Side-chain changes at an antibody interface with a bacterial DUF4258 protein

The target is a bacterial DUF4258 domain-containing protein. Its site spans strands, helices and adjoining loops, and mixes hydrophobic side chains with charged ones.

The target sequence is: MNESCLSIKYTNHAIEFMAKRGITEEEVEFSILKGETIESYPEDKPFPSKLILTFVNGRPIHIVLARDEKSKKCFVVTAYEPTLDKFELNYKTRKRRL

The binder is an antibody Fv, which starts as: VH: EVQLVQSGAEVKKPGASVKVSCKASGYDNNYDEFSWVRQAPGQRLEWMGYINGFRSRTKYNEKFTGRVTITRDTSASTAYMELSSLRSEDTAVYYCARQGLEGGRGKFIEFDYWGQGTLVTVSS VL: DIQMTQSPSSLSASVGDRVTITCRASQDLGAPVNWYQQKPGKAPKLLLYYTSFLQSGVPSRFSGSGSGTDYTLTISSLQPEDFATYFCQQEYLDRWTFGGGTKVEIK

Predicted structure:
Amino acid sequence: MNESCLSIKYTNHAIEFMAKRGITEEEVEFSILKGETIESYPEDKPFPSKLILTFVNGRPIHIVLARDEKSKKCFVVTAYEPTLDKFELNYKTRKRRL
Amino acid sequence: EVQLVQSGAEVKKPGASVKVSCKASGYDNNYDEFSWVRQAPGQRLEWMGYINGFRSRTKYNEKFTGRVTITRDTSASTAYMELSSLRSEDTAVYYCARQGLEGGRGKFIEFDYWGQGTLVTVSS
Amino acid sequence: DIQMTQSPSSLSASVGDRVTITCRASQDLGAPVNWYQQKPGKAPKLLLYYTSFLQSGVPSRFSGSGSGTDYTLTISSLQPEDFATYFCQQEYLDRWTFGGGTKVEIK
Repeated sequence: MNESCLSIKYTNHAIEFMAKRGITEEEVEFSILKGETIESYPEDKPFPSKLILTFVNGRPIHIVLARDEKSKKCFVVTAYEPTLDKFELNYKTRKRRL
Repeated sequence: EVQLVQSGAEVKKPGASVKVSCKASGYDNNYDEFSWVRQAPGQRLEWMGYINGFRSRTKYNEKFTGRVTITRDTSASTAYMELSSLRSEDTAVYYCARQGLEGGRGKFIEFDYWGQGTLVTVSS
Repeated sequence: DIQMTQSPSSLSASVGDRVTITCRASQDLGAPVNWYQQKPGKAPKLLLYYTSFLQSGVPSRFSGSGSGTDYTLTISSLQPEDFATYFCQQEYLDRWTFGGGTKVEIK
């Protein structure tokens, strides 16, 4: 179950990646709402964050979302298309190092 | 080095318009958001609105409804704020400030760089 | 709308003094508070963000804390360059609200 965001802001890093990869704000907002949380980073500062997977028009999309739990303000830290260099074919299981 | 350099001071009559520019330099970052914030003499800072860098979307403080327009020229790395139907109470220093959040986990900092300010004096 | 009330509006202090400035939000929105320093004729300078995080290049004598409606900025040992006006600021739902400021003057 995805936690709600009362507002969503995008880092310059996320916006640059989204622009270069053709990822729209609407696709990211859909992913926050409907996507699958595949990793959690509870120790991240200033706010805990998580990695969300969704598929938009057949494209795998990863969103790193930080959330201020008190205000419910969310930050899209980055958004990208995952590569099979780091992930298995399901785009949610990390490959092991050898 | 990152700098926000604003256009020079302006003296205007009531009912006129003013357009203040804010040029970002020292880096090529077309995705920054910029806010405009003003400060009348001896008074608190007052947020006027922003323009985001991705789609040039704007949001305005409703206190300025219909009078403020924020635009940008991405090719010139410049944001603009135009305030119309000027009144004497619009006499203030107008600042632009970078609202863009620098990327990476642990780096969500707004208003980290400010322009030098532009004094707009509205006198009859 | 959010109202941010700072206290005191001004204070006189000596170099080496511990200075505490208070900012009170009209509602508990759960939103953090930023602090800015402003010297006459200059733009504001960010000191602290998200209530307690120190901006790069800001001396460690500055610290921030608070929750709910009450937030504080503390200068542990006032220095000559710290005589300025300090503003708090809160953002909620894309609306930025600033406090009225606290002027710190030399005694």

All structures and effects on binding described here come from computation, not measurement. Numbering is sequential along each chain. Binder residues are labelled VH or VL, and unlabelled residues belong to the target. Each mutant is made from the running best, initially the starting design, and compared with it.

The first mutant has leucine in place of VL Tyr50 and asparagine in place of VL Tyr92, and its predicted affinity is much lower. VL Tyr50, in CDR-L2, lies against Pro46, Phe47 and Phe75, whereas VL Tyr92 in CDR-L3 only grazes Leu6 and Ser71. The mutant cannot be placed reliably on the target. Losing an aromatic ring from a hydrophobic patch is a plausible cause, though neither change is tested alone.

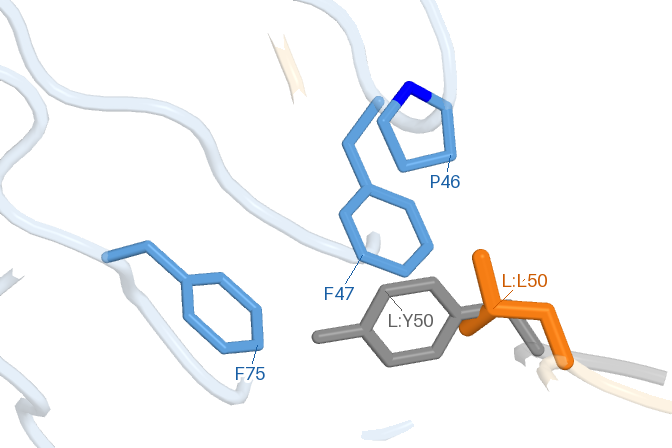
Leucine (orange) in place of VL Tyr50 (gray), with target residues Pro46, Phe47 and Phe75 in blue. Only one of the repeated predictions is pictured each time, with dashes for its possible hydrogen bonds; the text goes by what most predictions agree on, which may be fewer bonds.

With asparagine in place of VH Phe108 and glutamine in place of VL Leu93, computed binding goes down sharply. VH Phe108 in CDR-H3 nestles among Thr11, Pro46, Ala66, Phe75 and Val77, and VL Leu93 in CDR-L3 rests on Leu6. No dependable complex emerges, perhaps because polar amides are poor partners for these largely nonpolar surfaces.

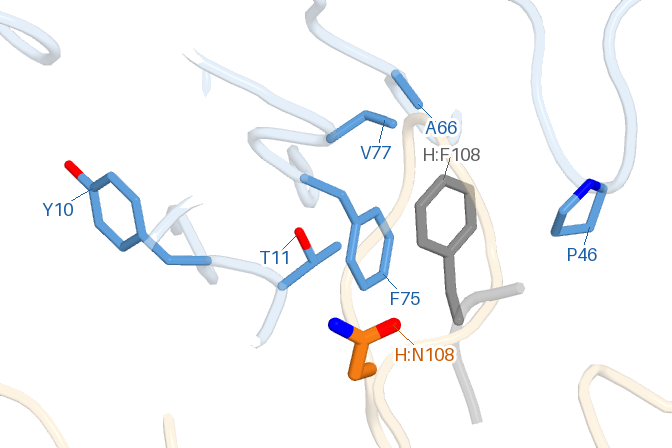
Asparagine in place of VH Phe108, overlaid on the earlier pose near Pro46, Ala66, Phe75 and Val77.

A mutant with proline in place of VH Arg105 and leucine in place of VL Tyr92 is predicted to bind far more weakly. The CDR-H3 arginine leans on Tyr41 and forms a salt bridge with Asp44. Proline has no charge and restricts the backbone, so it may disturb the loop, but the binding mode is uncertain and the VL change could also contribute.

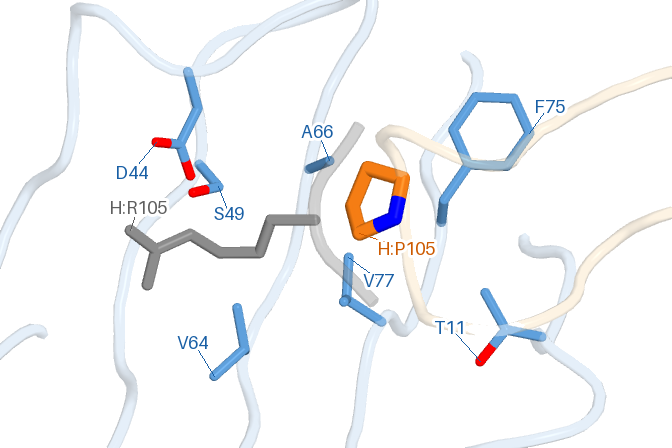
Proline in place of VH Arg105, overlaid on the earlier pose near Asp44, Ser49 and Val64.

Predicted affinity is lower with isoleucine in place of VH Tyr50 and phenylalanine in place of VL Pro32. The VH change removes a faint contact with Lys9. In CDR-L1, where proline only brushes Asp68, the new ring reaches Phe47, Asp68, Lys73 and Phe75. VH Leu101 also gains contact with Lys9, but VH Glu110 loses its salt bridge to Lys73 and VH Phe54 leaves Glu25. The added packing seems not to repay these disturbances.

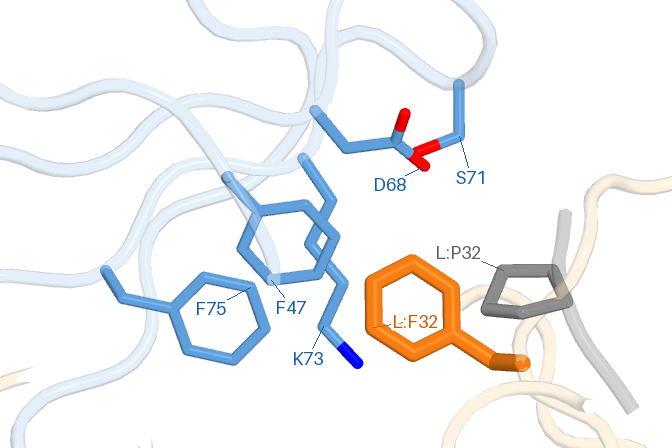
Phenylalanine in place of VL Pro32, beside Phe47, Asp68, Lys73 and Phe75.

Isoleucine in place of VH Phe54, together with tyrosine in place of VH Glu110, sends computed binding far down. The CDR-H2 phenylalanine covers the helical residues Ile15, Ala19 and Glu25, while the CDR-H3 glutamate pairs with Lys73. The mutant gives up both a flat ring and a complementary charge, and without a trustworthy structure either loss could be responsible.

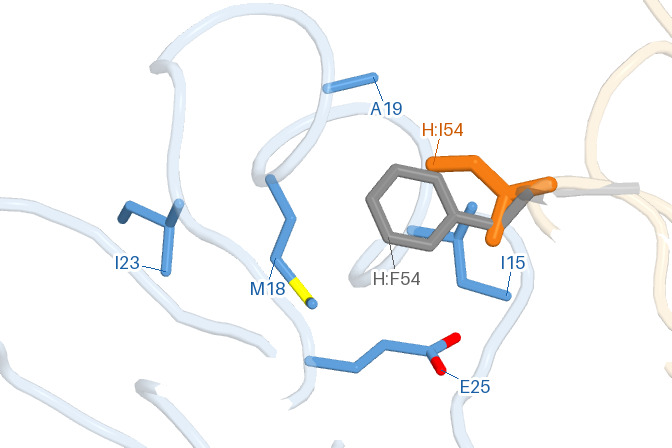
Isoleucine in place of VH Phe54, beside Ile15, Ala19 and Glu25.

With lysine in place of VH Arg105 and serine in place of VL Tyr92, predicted affinity is much lower. No reliable pose is found. Lysine keeps the charge that suits Asp44 but lacks arginine's broad, hydrogen-bonding guanidinium group. Alternatively, VL Tyr92 may matter more than its light contacts suggest, since every mutant lacking it fares badly.

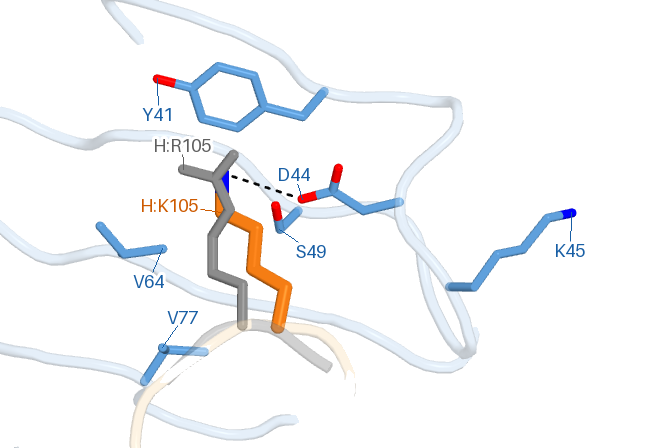
Lysine in place of VH Arg105, beside Tyr41, Asp44 and Val64.

The next mutant carries lysine in place of VH Arg57 and isoleucine in place of VH Gly103, and is predicted to bind much more weakly. The CDR-H2 arginine forms a salt bridge with Glu25, and the CDR-H3 glycine skims Thr11 and His13. A branched side chain may crowd that spot or strain the loop, although the complex is too uncertain to show this.

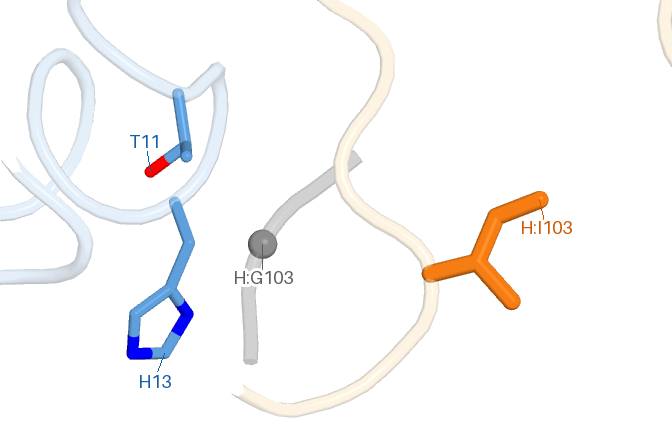
Isoleucine in place of VH Gly103, overlaid on the earlier pose near Thr11 and His13.

When lysine in place of VH Arg57 is paired with leucine in place of VH Phe108, computed binding goes up. Lysine preserves the bridge to Glu25, which points to the glycine replacement as the likelier problem in the previous mutant. Leucine gives up Thr11 and Ala66 but holds Pro46, Phe75 and Val77, so a smaller hydrophobic group appears sufficient. The contacts do not explain the gain itself. Both changes are carried into the new running best.

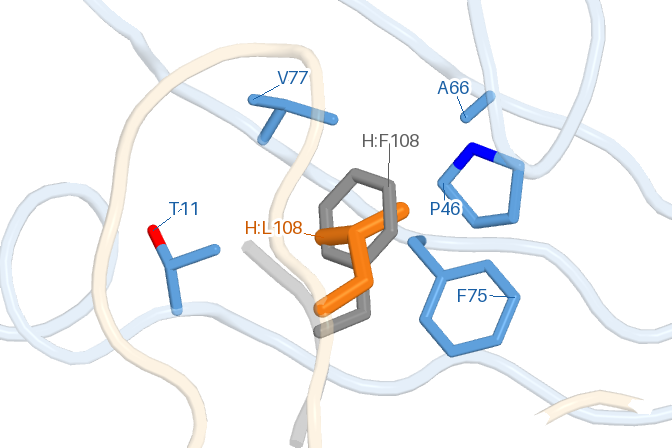
Leucine in place of VH Phe108, beside Thr11, Pro46, Ala66, Phe75 and Val77.

Predicted affinity is far lower with aspartate in place of VH Arg105 and threonine in place of VL Trp96. In the running best, the arginine touches Tyr41 and Val64 and pairs with Asp44, while the CDR-L3 tryptophan just reaches Lys9. The mutant has no well-defined pose. Its aspartate would probably repel Asp44, and removing the large tryptophan may unsettle the binder's own loops.

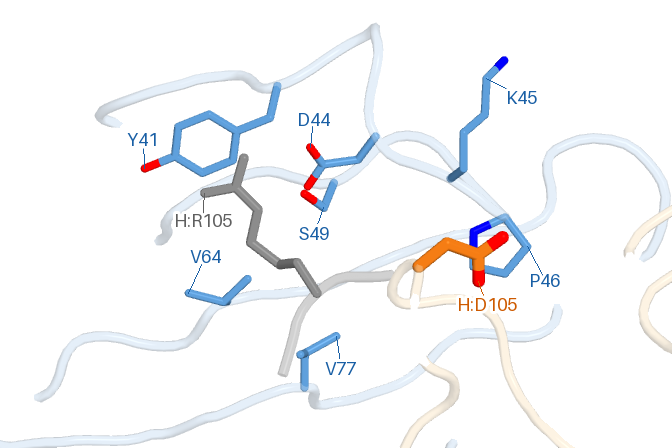
Aspartate in place of VH Arg105, overlaid on the earlier pose near Tyr41, Asp44 and Val64.

A mutant with arginine in place of VH Asn52 and tyrosine in place of VH Leu101 is predicted to bind more weakly. The CDR-H2 asparagine has no lasting contact, whereas arginine meets Tyr10 and bridges to Glu25. In CDR-H3, tyrosine keeps leucine's contact with Thr11 and its backbone hydrogen bond to Asn12, but trades Phe75 for Tyr10. The binder shifts, and VH Tyr31 leaves Ile15 and Glu16. The larger ring may fit poorly enough to outweigh the new salt bridge.

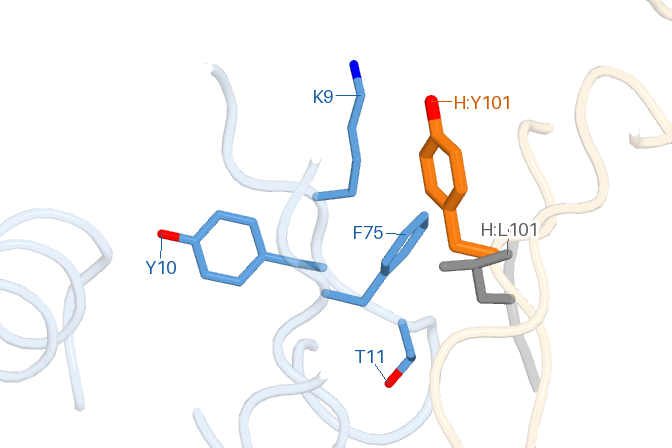
Tyrosine in place of VH Leu101, beside Lys9, Tyr10, Thr11 and Phe75.

Computed binding goes down steeply with asparagine in place of VH Leu101 and isoleucine in place of VL Tyr50. Both original side chains lie against Phe75, and the tyrosine also covers Pro46 and Phe47. No credible complex is obtained, possibly because this patch loses well-fitting partners from both chains at once.

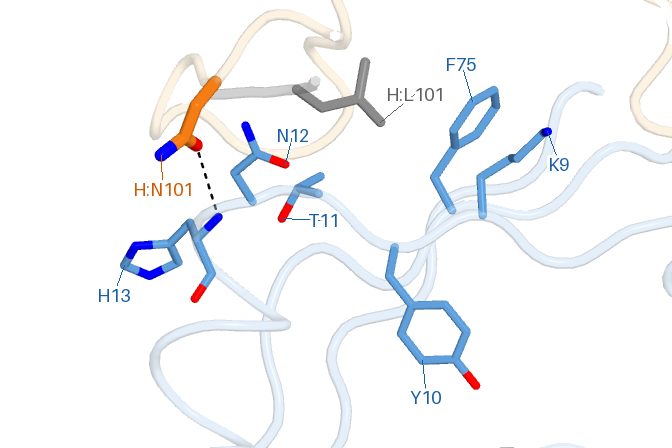
Asparagine in place of VH Leu101, beside Thr11, Asn12 and Phe75.

With arginine in place of VH Asn52 and aspartate in place of VL Glu91, predicted affinity is higher. The arginine again reaches Tyr10 and Glu25, and it hydrogen-bonds to the backbone of Ile8, although it sits near the like charge of Lys9. In CDR-L3, glutamate pairs only with Lys73, whereas the shorter aspartate bridges both Lys73 and Lys9, which may offset that repulsion. Meanwhile, VH Phe54 exchanges Ile15 for Met18 and Gly22, and VH Asn29 gains a hydrogen bond to the backbone of Asn12. Neither change can be credited alone, and both join the running best.

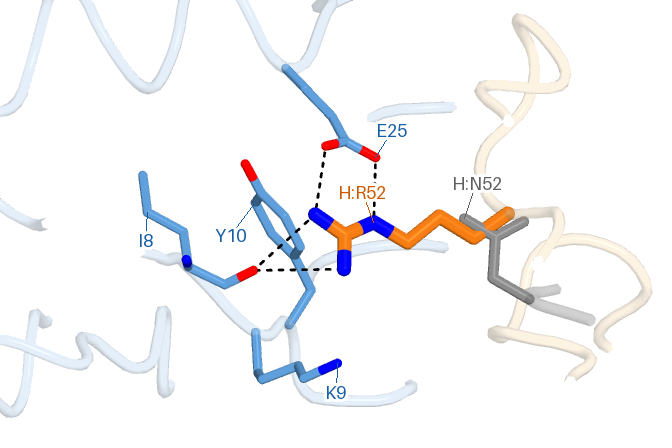
Arginine in place of VH Asn52, beside Ile8, Lys9, Tyr10 and Glu25.

Arginine in place of VH Lys107 and leucine in place of VL Pro32 give a mutant predicted to bind far more weakly. The CDR-H3 lysine bonds to Lys45 through its backbone, as arginine also could, and the proline scarcely meets Asp68. These contacts do not explain why a reliable pose is lost, though proline's rigidity may help to shape CDR-L1.

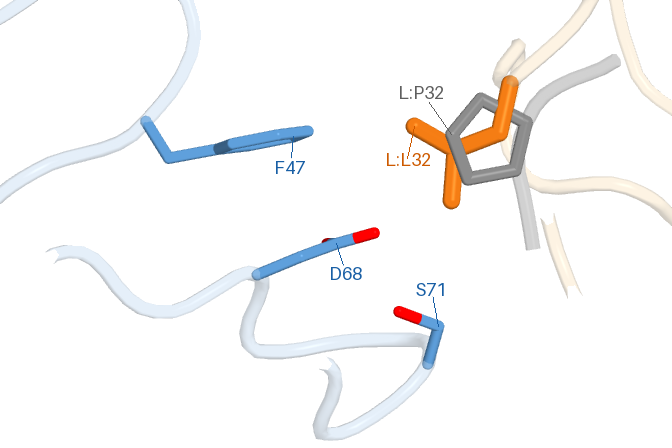
Leucine in place of VL Pro32, beside Phe47, Asp68 and Ser71.

With glycine in place of VH Arg105 and tyrosine in place of VL Gly30, computed binding goes down. Glycine forfeits the contacts with Tyr41 and Val64 and the salt bridge to Asp44, and neighbouring VH Gly106 moves its backbone hydrogen bond from Asp44 to Lys45. The CDR-L1 tyrosine turns glancing contacts with Lys70 and Ser71 into closer packing, apparently without making up the loss.

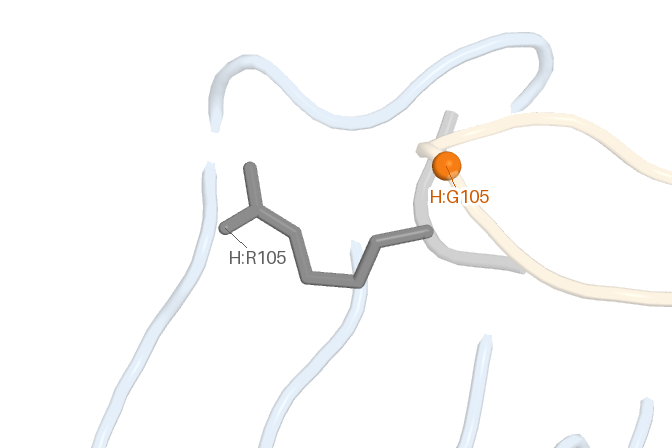
Glycine in place of VH Arg105, with the earlier binder overlaid on the new pose.

Predicted affinity is much lower with methionine in place of VH Phe54 and aspartate in place of VL Leu93. The phenylalanine now spreads over Met18, Ala19, Gly22, Ile23 and Thr24, and the leucine still meets Leu6. Flexible methionine may cover that surface less well, and a carboxylate is ill suited to Leu6, but the mutant's placement is too doubtful to confirm either idea.

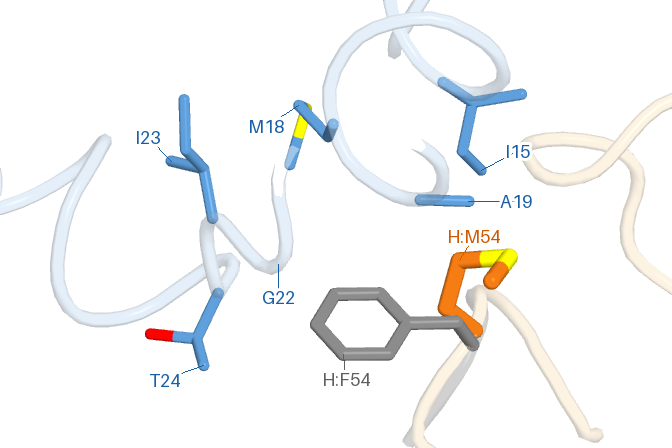
Methionine in place of VH Phe54, overlaid on the earlier pose near Met18, Ala19, Gly22 and Ile23.

A mutant with tyrosine in place of VH Leu108 and glutamate in place of VL Gly30 is predicted to bind much more weakly. Tyrosine keeps leucine's partners and adds Phe47 and Ala66, while glutamate only skirts Lys70 and Ser71. However, VL Tyr50 loses Pro46 and VH Gly106 loses its bond to Asp44. Since phenylalanine is accommodated at VH position 108, burial of the hydroxyl is a likelier cost than the ring alone. Placing an acid in the neighbourhood of Asp68 may also hurt.

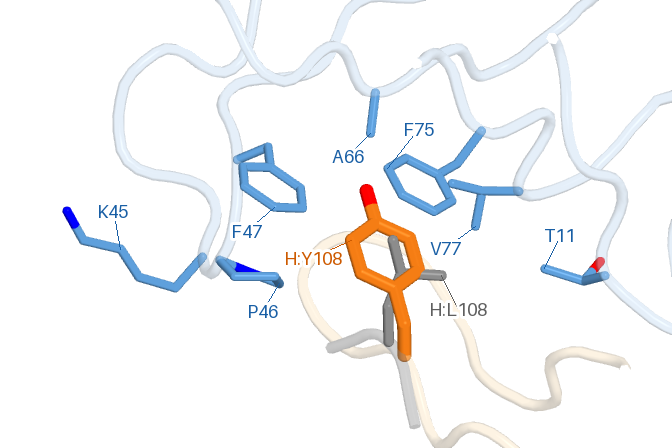
Tyrosine in place of VH Leu108, beside Pro46, Phe47, Ala66, Phe75 and Val77.

The best design overall has arginine in place of VH Asn52, lysine in place of VH Arg57, leucine in place of VH Phe108 and aspartate in place of VL Glu91. Its predicted affinity is far higher than that of the starting design, and its interface is modelled with confidence.

Its sequence is: VH: EVQLVQSGAEVKKPGASVKVSCKASGYDNNYDEFSWVRQAPGQRLEWMGYIRGFRSKTKYNEKFTGRVTITRDTSASTAYMELSSLRSEDTAVYYCARQGLEGGRGKLIEFDYWGQGTLVTVSS VL: DIQMTQSPSSLSASVGDRVTITCRASQDLGAPVNWYQQKPGKAPKLLLYYTSFLQSGVPSRFSGSGSGTDYTLTISSLQPEDFATYFCQQDYLDRWTFGGGTKVEIK

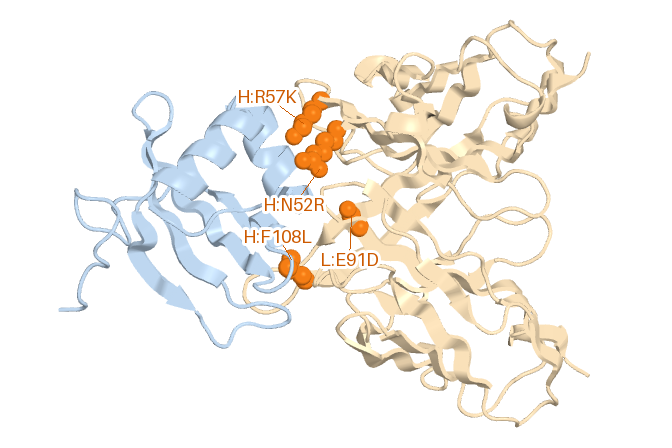
The whole final complex, with the target pale blue, the binder pale orange and the side chains that differ from the start as orange spheres.

Because every mutant combines changes, preferences at single positions remain inferences. The predictions favor hydrophobic cover for the patch around Pro46, Phe47, Phe75 and Val77, supplied by leucines at VH positions 101 and 108 and an aromatic ring at VL position 50. They also favor keeping VH Phe54 against Met18 and Ala19, and VL Leu93 against Leu6. Around these contacts, they favor matched charges: VH Arg105 for Asp44, VH Arg52 and VH Lys57 for Glu25, and VL Asp91 for Lys73 and Lys9, with VH Glu33 and VL Asp94 also meeting Lys9.

The predictions argue against polar groups on the hydrophobic contacts, against replacing VH Arg105, and against added bulk that displaces existing salt bridges or the backbone hydrogen bonds of CDR-H3. They also favor leaving VH Gly103, VL Gly30, VL Pro32 and VL Tyr92 as they are, even though these residues touch the target only lightly.